The target is universal stress protein UspA from Actinomycetes.

Target sequence: MCIVVGHHASEEGRAALQHAHREAGLRGRPLVVVTGPGPVPPDARIPASADVVEIDMPDPADRVLRAAQDRDAELLVVGTRHRSAVGKFLLGSTAQRIVLEAACPVLVVKADPS

Starting antibody Fv, numbered sequentially along each chain: VH: QVQLQESGPGLVKPSETLSLTCTVSGFSGGPQVWHWVRQAPGKGLEWLGVISGRSTTMYNTPFTSRLTISVDTSKNQFSLKLSSVTAADTAVYYCARSAEHALDHWGQGTLVTVSS VL: EIVLTQSPDFQSVTPKEKVTITCRASQSVFDVLHWYQQKPDQSPKLLIKHVSTLMSGIPSRFSGSGSGTDFTLTINSLEAEDAATYYCQQFTNFQATFGQGTKLEIK

Co-folded model of the target and the binder:
Amino acid sequence: MCIVVGHHASEEGRAALQHAHREAGLRGRPLVVVTGPGPVPPDARIPASADVVEIDMPDPADRVLRAAQDRDAELLVVGTRHRSAVGKFLLGSTAQRIVLEAACPVLVVKADPS
Amino acid sequence: QVQLQESGPGLVKPSETLSLTCTVSGFSGGPQVWHWVRQAPGKGLEWLGVISGRSTTMYNTPFTSRLTISVDTSKNQFSLKLSSVTAADTAVYYCARSAEHALDHWGQGTLVTVSS
Amino acid sequence: EIVLTQSPDFQSVTPKEKVTITCRASQSVFDVLHWYQQKPDQSPKLLIKHVSTLMSGIPSRFSGSGSGTDFTLTINSLEAEDAATYYCQQFTNFQATFGQGTKLEIK
């Protein structure tokens, strides 16, 4: 059983990774970081202990859902960002899809509002 | 391959609870995201709500006080309860599955009439 | 909350004509916009998902386009079997809504 998180070069992606790393540590479980095709940026701050898995699918939701299913994930971690226009947290279509379609529990992480 | 079939009473008295079950067959994997949609006679489609296989539910806002959707994965069934019905709740009720937020499989529909 | 307005409500059409149905959203739905066909006394059938992705088994005369708030379903050369009601649908913030429908009849 493992903790799964997608790599995403965004504030919400970094928050999700940080919380997923903490959850993996607290539970004593492997952390799986899912990437798309292409190189991972050197400033991604992926923990050295993480299992980095590349999945060649164009939709980020498909990547993490596939990885979570294939590895029988205990938890899938996804981030969301505060919407500056009205100050409300809104789940994007990718996060909504993950929440509805995942076979395991989903931890939704709110990125810190500025 | 996924097949959905609605079942339940075709006639419900005003102020009572409308109760339907959708039986899912032919399912061997993929998303477990289940919807209820209704269509009043001669009218358009109206979305009622969604439930995931892990019982995460969301209801169309006007229905939040009257609507309960539940899932029993051991029986491959999900259900609808709509309380305090009136004649305005007379409709064909469809169950459906979604993938990528699109309703790609639908039941055949069942007419429920609310009448004295 | 998000209203989808279709145009026209009704159209009587001749076979082999090009038919265009529009769907306008009251706010952006990005690419989460789907099209359904419903023939009399039948369940709706998904034709197109995510604006332009044609479902398996759907004839190539159907196509979809648009983005954000303005979307179009096109039937390039109408056939008699295409007489039906067509609906657009969106899903934002765990709320789905349908357009009011566009009924096509064969003249």

All structures and binding outcomes here are computed predictions, not measurements.

Heavy H101 hydrogen-bonds to target S93 and rests against Q96 and R97. What does H101L do?

Result: A predicted gain makes this mutant the current lead. Leucine gives up the hydrogen bonds but touches all three residues, suggesting that nonpolar contact suffices here. Heavy E100 also no longer sits close to the like-charged target D62, and light N93 reaches target L90.

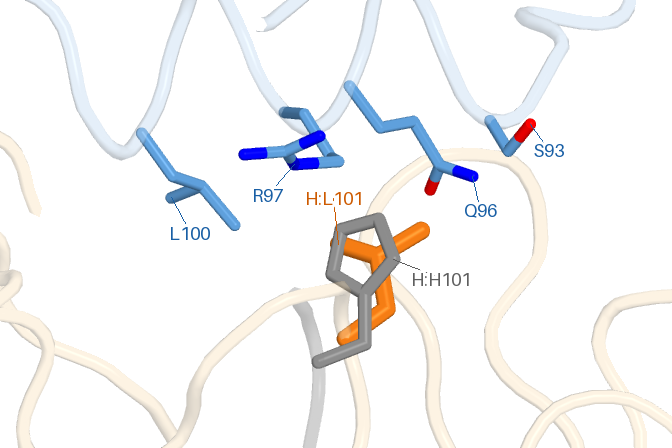
Heavy H101L, old side chain gray and new orange, with target S93, Q96, R97 and L100 in blue. Throughout, dashed lines are the polar contacts of just the one model drawn; the text counts only contacts that most of the models share.

Heavy A99 grazes target E101, while light F94 lies against target L91, Q96, V99 and L100. How does heavy A99K with light F94S fare?

Result: Predicted binding is about unchanged, so neither mutation is kept. Lysine remains peripheral, and serine retains only a backbone hydrogen bond to target Q96. Heavy L101 loses some contact, but heavy V50 and M58 now meet target L100, perhaps compensating.

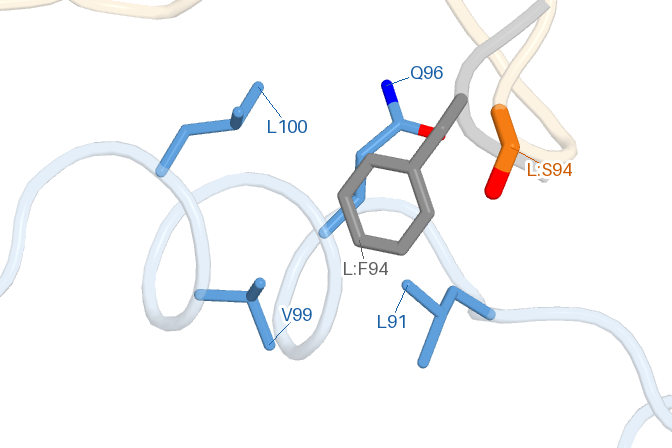
Light F94S beside target L91, Q96, V99 and L100.

Heavy V33 contacts target L100 and E101, and light F91 contacts target Q96 and L100. What follows from heavy V33W plus light F91H?

Result: The predicted loss is large, and the antibody cannot be placed reliably. Tryptophan may crowd target L100, or histidine may cover it poorly.

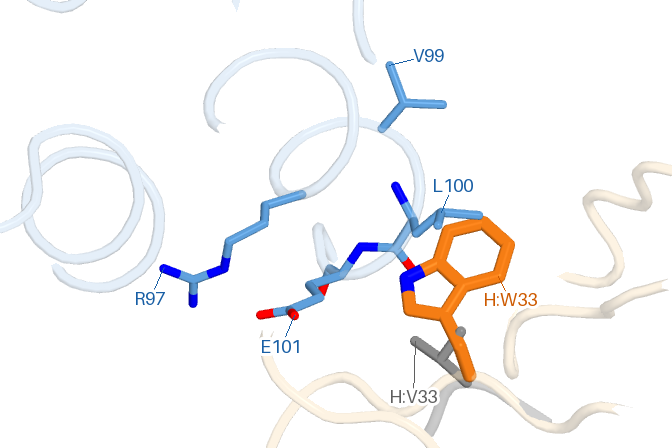
Heavy V33W overlaid on the earlier pose, near target L100 and E101.

Heavy E100 touches target R97 and bonds through its backbone to E101; light N93 contacts target F89, L90, L91 and Q96. What about heavy E100Y with light N93S?

Result: The prediction hardly moves, and the current lead stays. Tyrosine adds contact with target D59 and a hydrogen bond to D62, while serine bonds to target L91 and Q96 but loses F89 and L90. These effects may cancel.

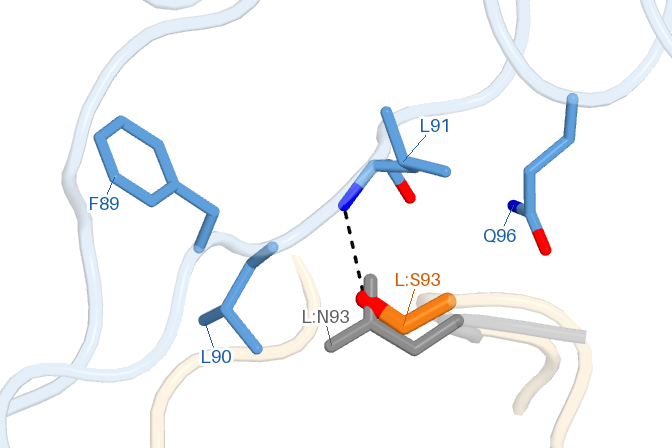
Light N93S with target F89, L90, L91 and Q96.

Light N93 hydrogen-bonds to the backbone of target F89 and L91, and light F94 covers the neighbouring hydrophobic patch. How do N93F and F94V perform together?

Result: They bring a predicted loss. Phenylalanine still touches target L90 but cannot make those hydrogen bonds, and valine falls short of the patch. Either could be responsible.

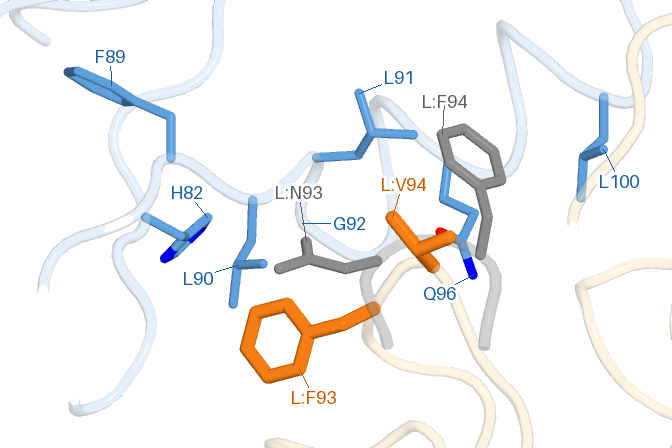
Light N93F and F94V near target F89, L90, L91, Q96 and L100.

Heavy S52 sits against target L100, and heavy E100 against target R97. What happens with S52E and E100W?

Result: A large predicted loss follows, with no dependable structure. A charge beside the target leucine may be costly, though the bulky tryptophan could contribute.

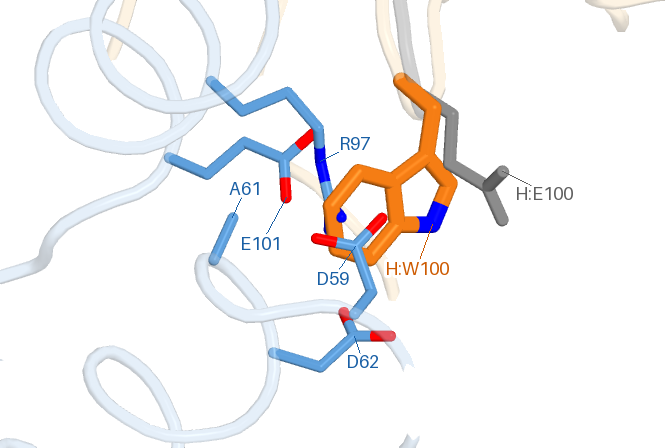
Heavy E100W overlaid on the earlier pose, near target D59, D62, R97 and E101.

What does heavy S52V do alone, at that same contact with target L100?

Result: This single mutation causes a large predicted loss and leaves the binding geometry uncertain. Despite its hydrophobic neighbour, the position may need a polar side chain or lack room for valine's branching near the backbone.

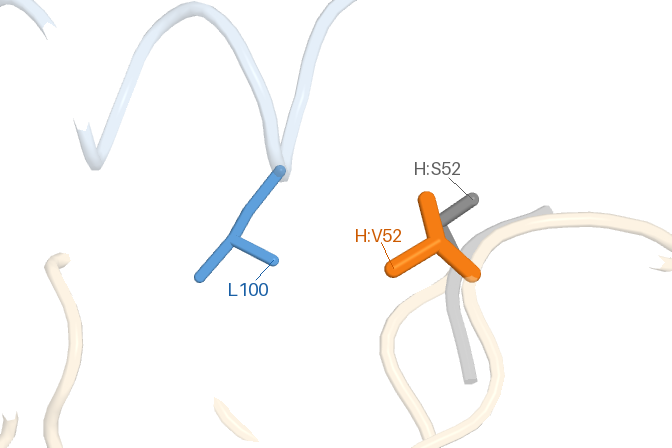
Heavy S52V beside target L100.

Heavy V50 has no consistent contact with the target. What is the effect of V50D?

Result: The mutant suffers a large predicted loss, and no trustworthy complex emerges. Direct contacts do not explain this; a partly buried charge might disturb the binding loops.

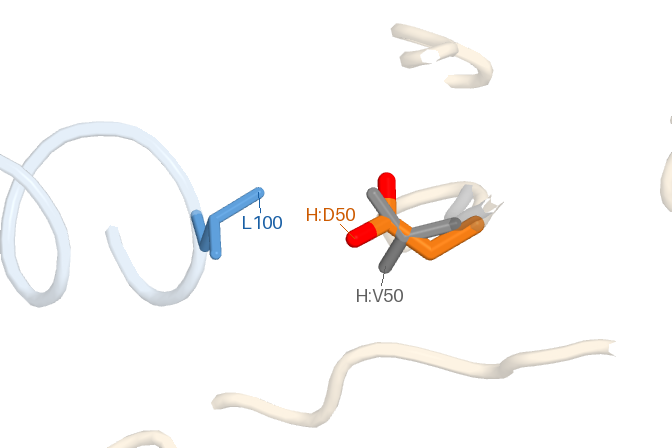
Heavy V50D overlaid on the earlier pose, near target L100.

Heavy V33 meets target L100 and E101, while heavy E100 meets target R97 and E101. How does V33W fare with E100D?

Result: Again the predicted loss is large, with no reliable placement. Both tryptophan mutants at heavy 33 fare alike, which suggests crowding, although neither isolates that mutation.

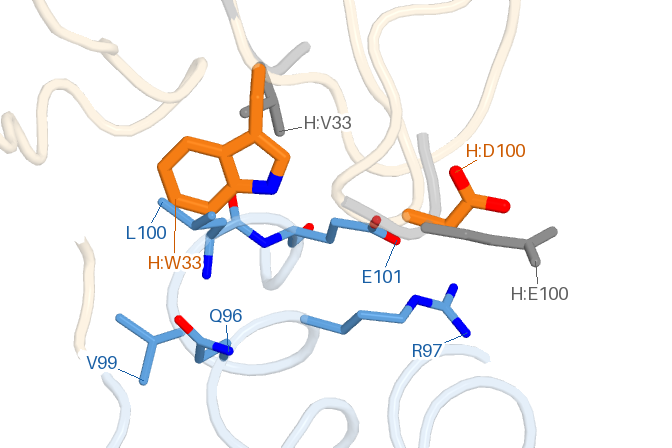
Heavy V33W and E100D overlaid on the earlier pose, with target R97, L100 and E101.

Heavy R54 lies along target A103, C104 and P105, and light F30 brushes target R83 and L90. What comes of heavy R54G with light F30E?

Result: The pair yields a predicted gain, and both join the current lead. Glycine only skims target A102 and A103, and light F94 loses its backbone bond to target Q96. Glutamate, however, hydrogen-bonds to target S93, plausibly a better use of the position than a loosely placed ring.

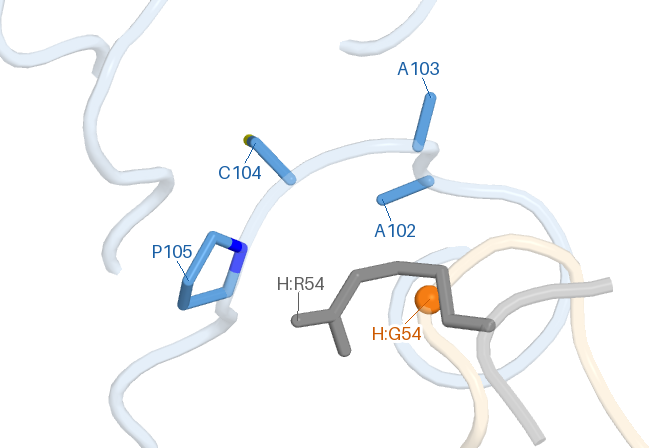
Heavy R54G beside target A102, A103, C104 and P105.

Heavy G54 makes only faint contact with target A102 and A103. What does reversing it with G54R do?

Result: Neither gain nor loss is predicted, so glycine stays. Arginine recovers its contacts with target A103, C104 and P105 to little effect, pointing to light F30E as the likely source of the preceding gain.

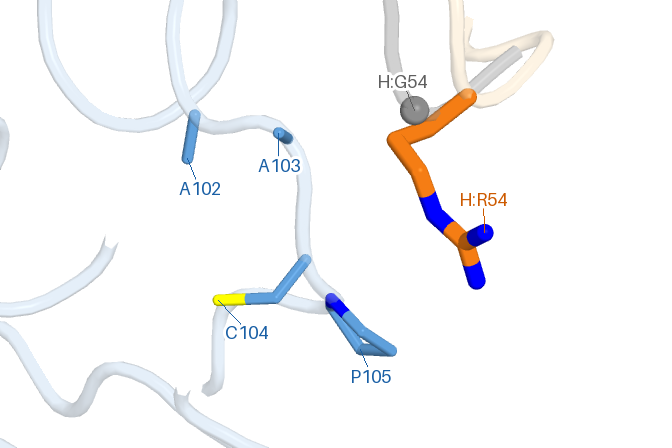
Heavy G54R with target A102, A103, C104 and P105.

Light T92 just reaches target Q96. How does T92H compare?

Result: Predicted binding holds level, and the mutation is dropped. Histidine only grazes target L90 and Q96, probably too lightly to matter.

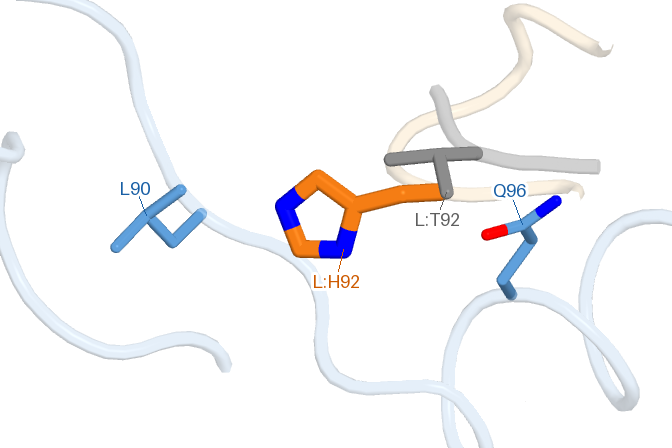
Light T92H near target L90 and Q96.

Heavy V33 and E100 together span target R97, L100 and E101. What happens with V33Y and E100D?

Result: This is a large predicted loss, without a credible binding arrangement. An aromatic ring may again be too bulky, but the shorter acid's role remains unresolved.

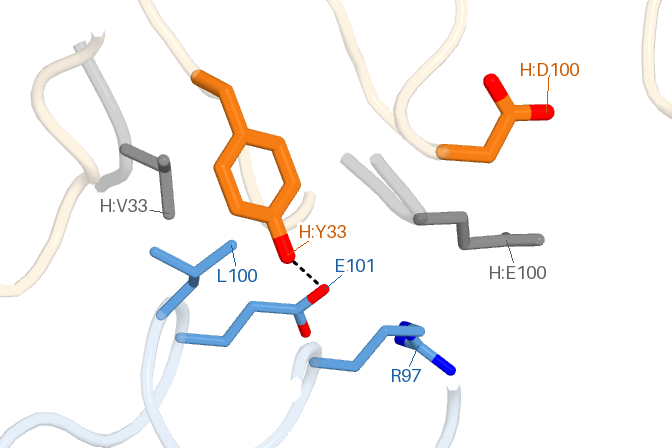
Heavy V33Y and E100D with target R97, L100 and E101.

Heavy P31 leans on target E101. What does P31N change?

Result: A loss is predicted, even though asparagine hydrogen-bonds to the backbone of target L100 and A102 and touches E101 through A103. Heavy S52 loses its contact with target L100, and proline's rigidity may be worth more than the added bonds.

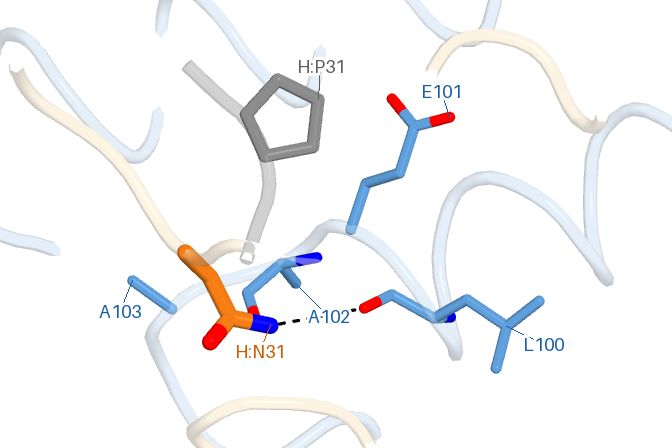
Heavy P31N near target L100 through A103, with the old binder overlaid on the new pose.

Heavy P31 and V33 both touch target E101, and the valine also touches L100. What about P31H with V33E?

Result: The mutant shows a large predicted loss and cannot be positioned with confidence. Glutamate may repel target E101, and removing proline may add to the cost.

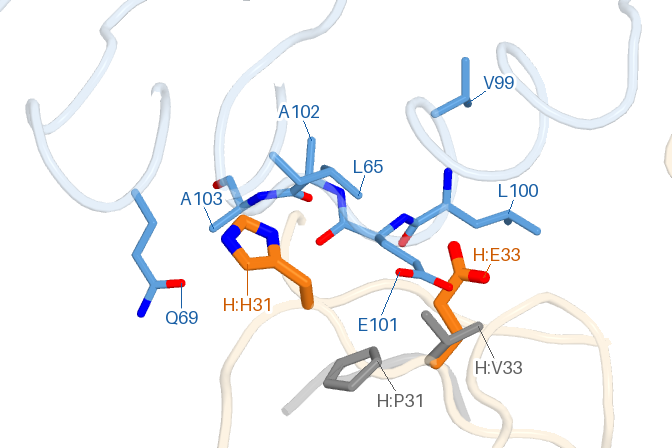
Heavy P31H and V33E overlaid on the earlier pose, near target V99 through A103.

Heavy S52 adjoins target L100, whereas heavy T56 makes no lasting target contact. How do S52N and T56L fare?

Result: A predicted gain carries both into the current lead. Asparagine hydrogen-bonds to the backbone of target L100, and leucine lightly touches target V99 and L100. A neutral hydrogen-bond donor may suit this spot, but neither mutation is tested alone.

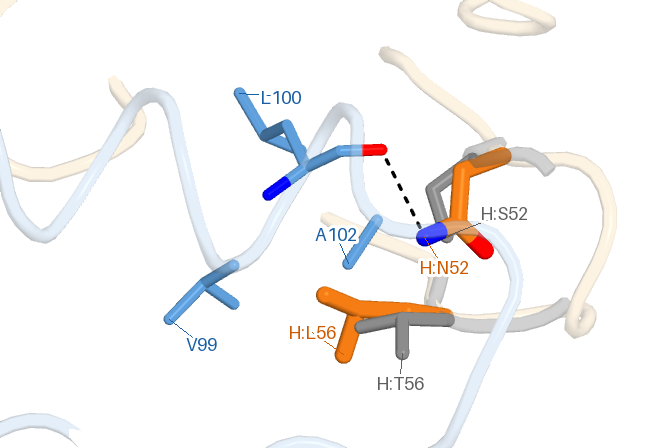
Heavy S52N and T56L beside target V99, L100 and A102.

Light V32 skims target S93, and light F94 rests on target L91, Q96, V99 and L100. What do V32N and F94L do?

Result: Together they give a predicted loss and are not kept. Asparagine hydrogen-bonds to target S93, and leucine keeps the ring's partners while adding a backbone bond to target Q96, so the contacts leave this outcome unexplained.

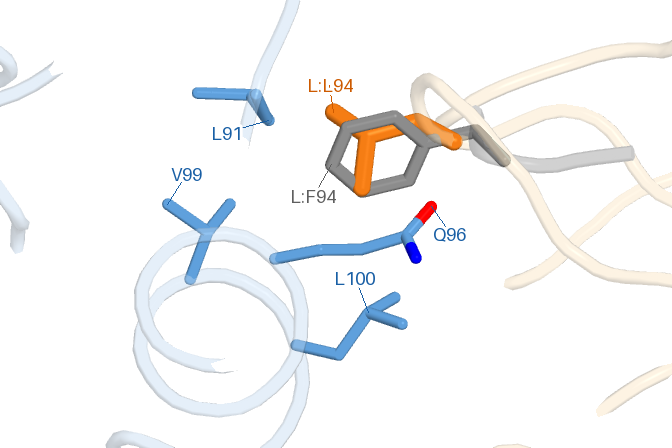
Light F94L with target L91, Q96, V99 and L100.

The best design carries heavy S52N, R54G, T56L and H101L with light F30E. It shows a large predicted gain over the start, and its interface is modelled with confidence.

Final sequence: VH: QVQLQESGPGLVKPSETLSLTCTVSGFSGGPQVWHWVRQAPGKGLEWLGVINGGSLTMYNTPFTSRLTISVDTSKNQFSLKLSSVTAADTAVYYCARSAELALDHWGQGTLVTVSS VL: EIVLTQSPDFQSVTPKEKVTITCRASQSVEDVLHWYQQKPDQSPKLLIKHVSTLMSGIPSRFSGSGSGTDFTLTINSLEAEDAATYYCQQFTNFQATFGQGTKLEIK

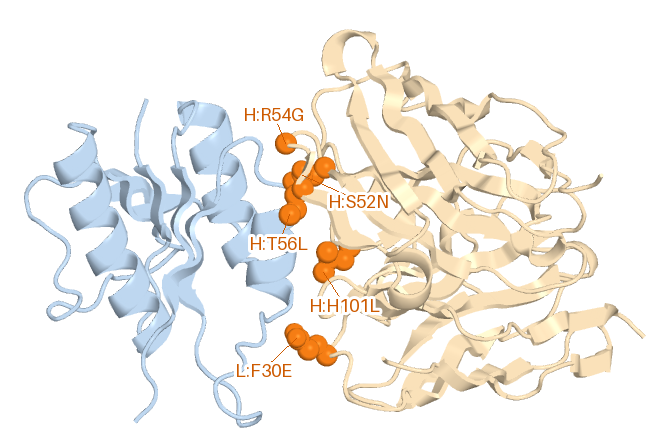
The final complex, target pale blue and binder pale orange, with side chains that differ from the start as orange spheres.

What does this target want from a binder?

The predictions favor nonpolar cover over the target's helical stretch from S93 to E101, supported by well-placed hydrogen bonds. On the heavy chain, that means proline at 31 and compact valine at 33 against target E101, with the valine also covering L100, and leucine at 101 across target S93, Q96 and R97. Heavy 52 appears to need a neutral polar side chain, best as asparagine paired with leucine at heavy 56. Heavy E100 rests on target R97 and bonds to E101 through its backbone.

On the light chain, the predictions favor glutamate at 30 to bond with target S93, and phenylalanines at 91 and 94 around target L100, although one mutant tolerates serine at 94. The backbones of light F91 and N93 hold target Q96.

The predictions argue against valine at heavy 52, aspartate at heavy 50 and asparagine at heavy 31. Paired mutations also caution against aromatic or acidic residues at heavy 33 and glutamate at heavy 52. Extra contacts alone, such as those with target A103 through P105, do not ensure a predicted gain.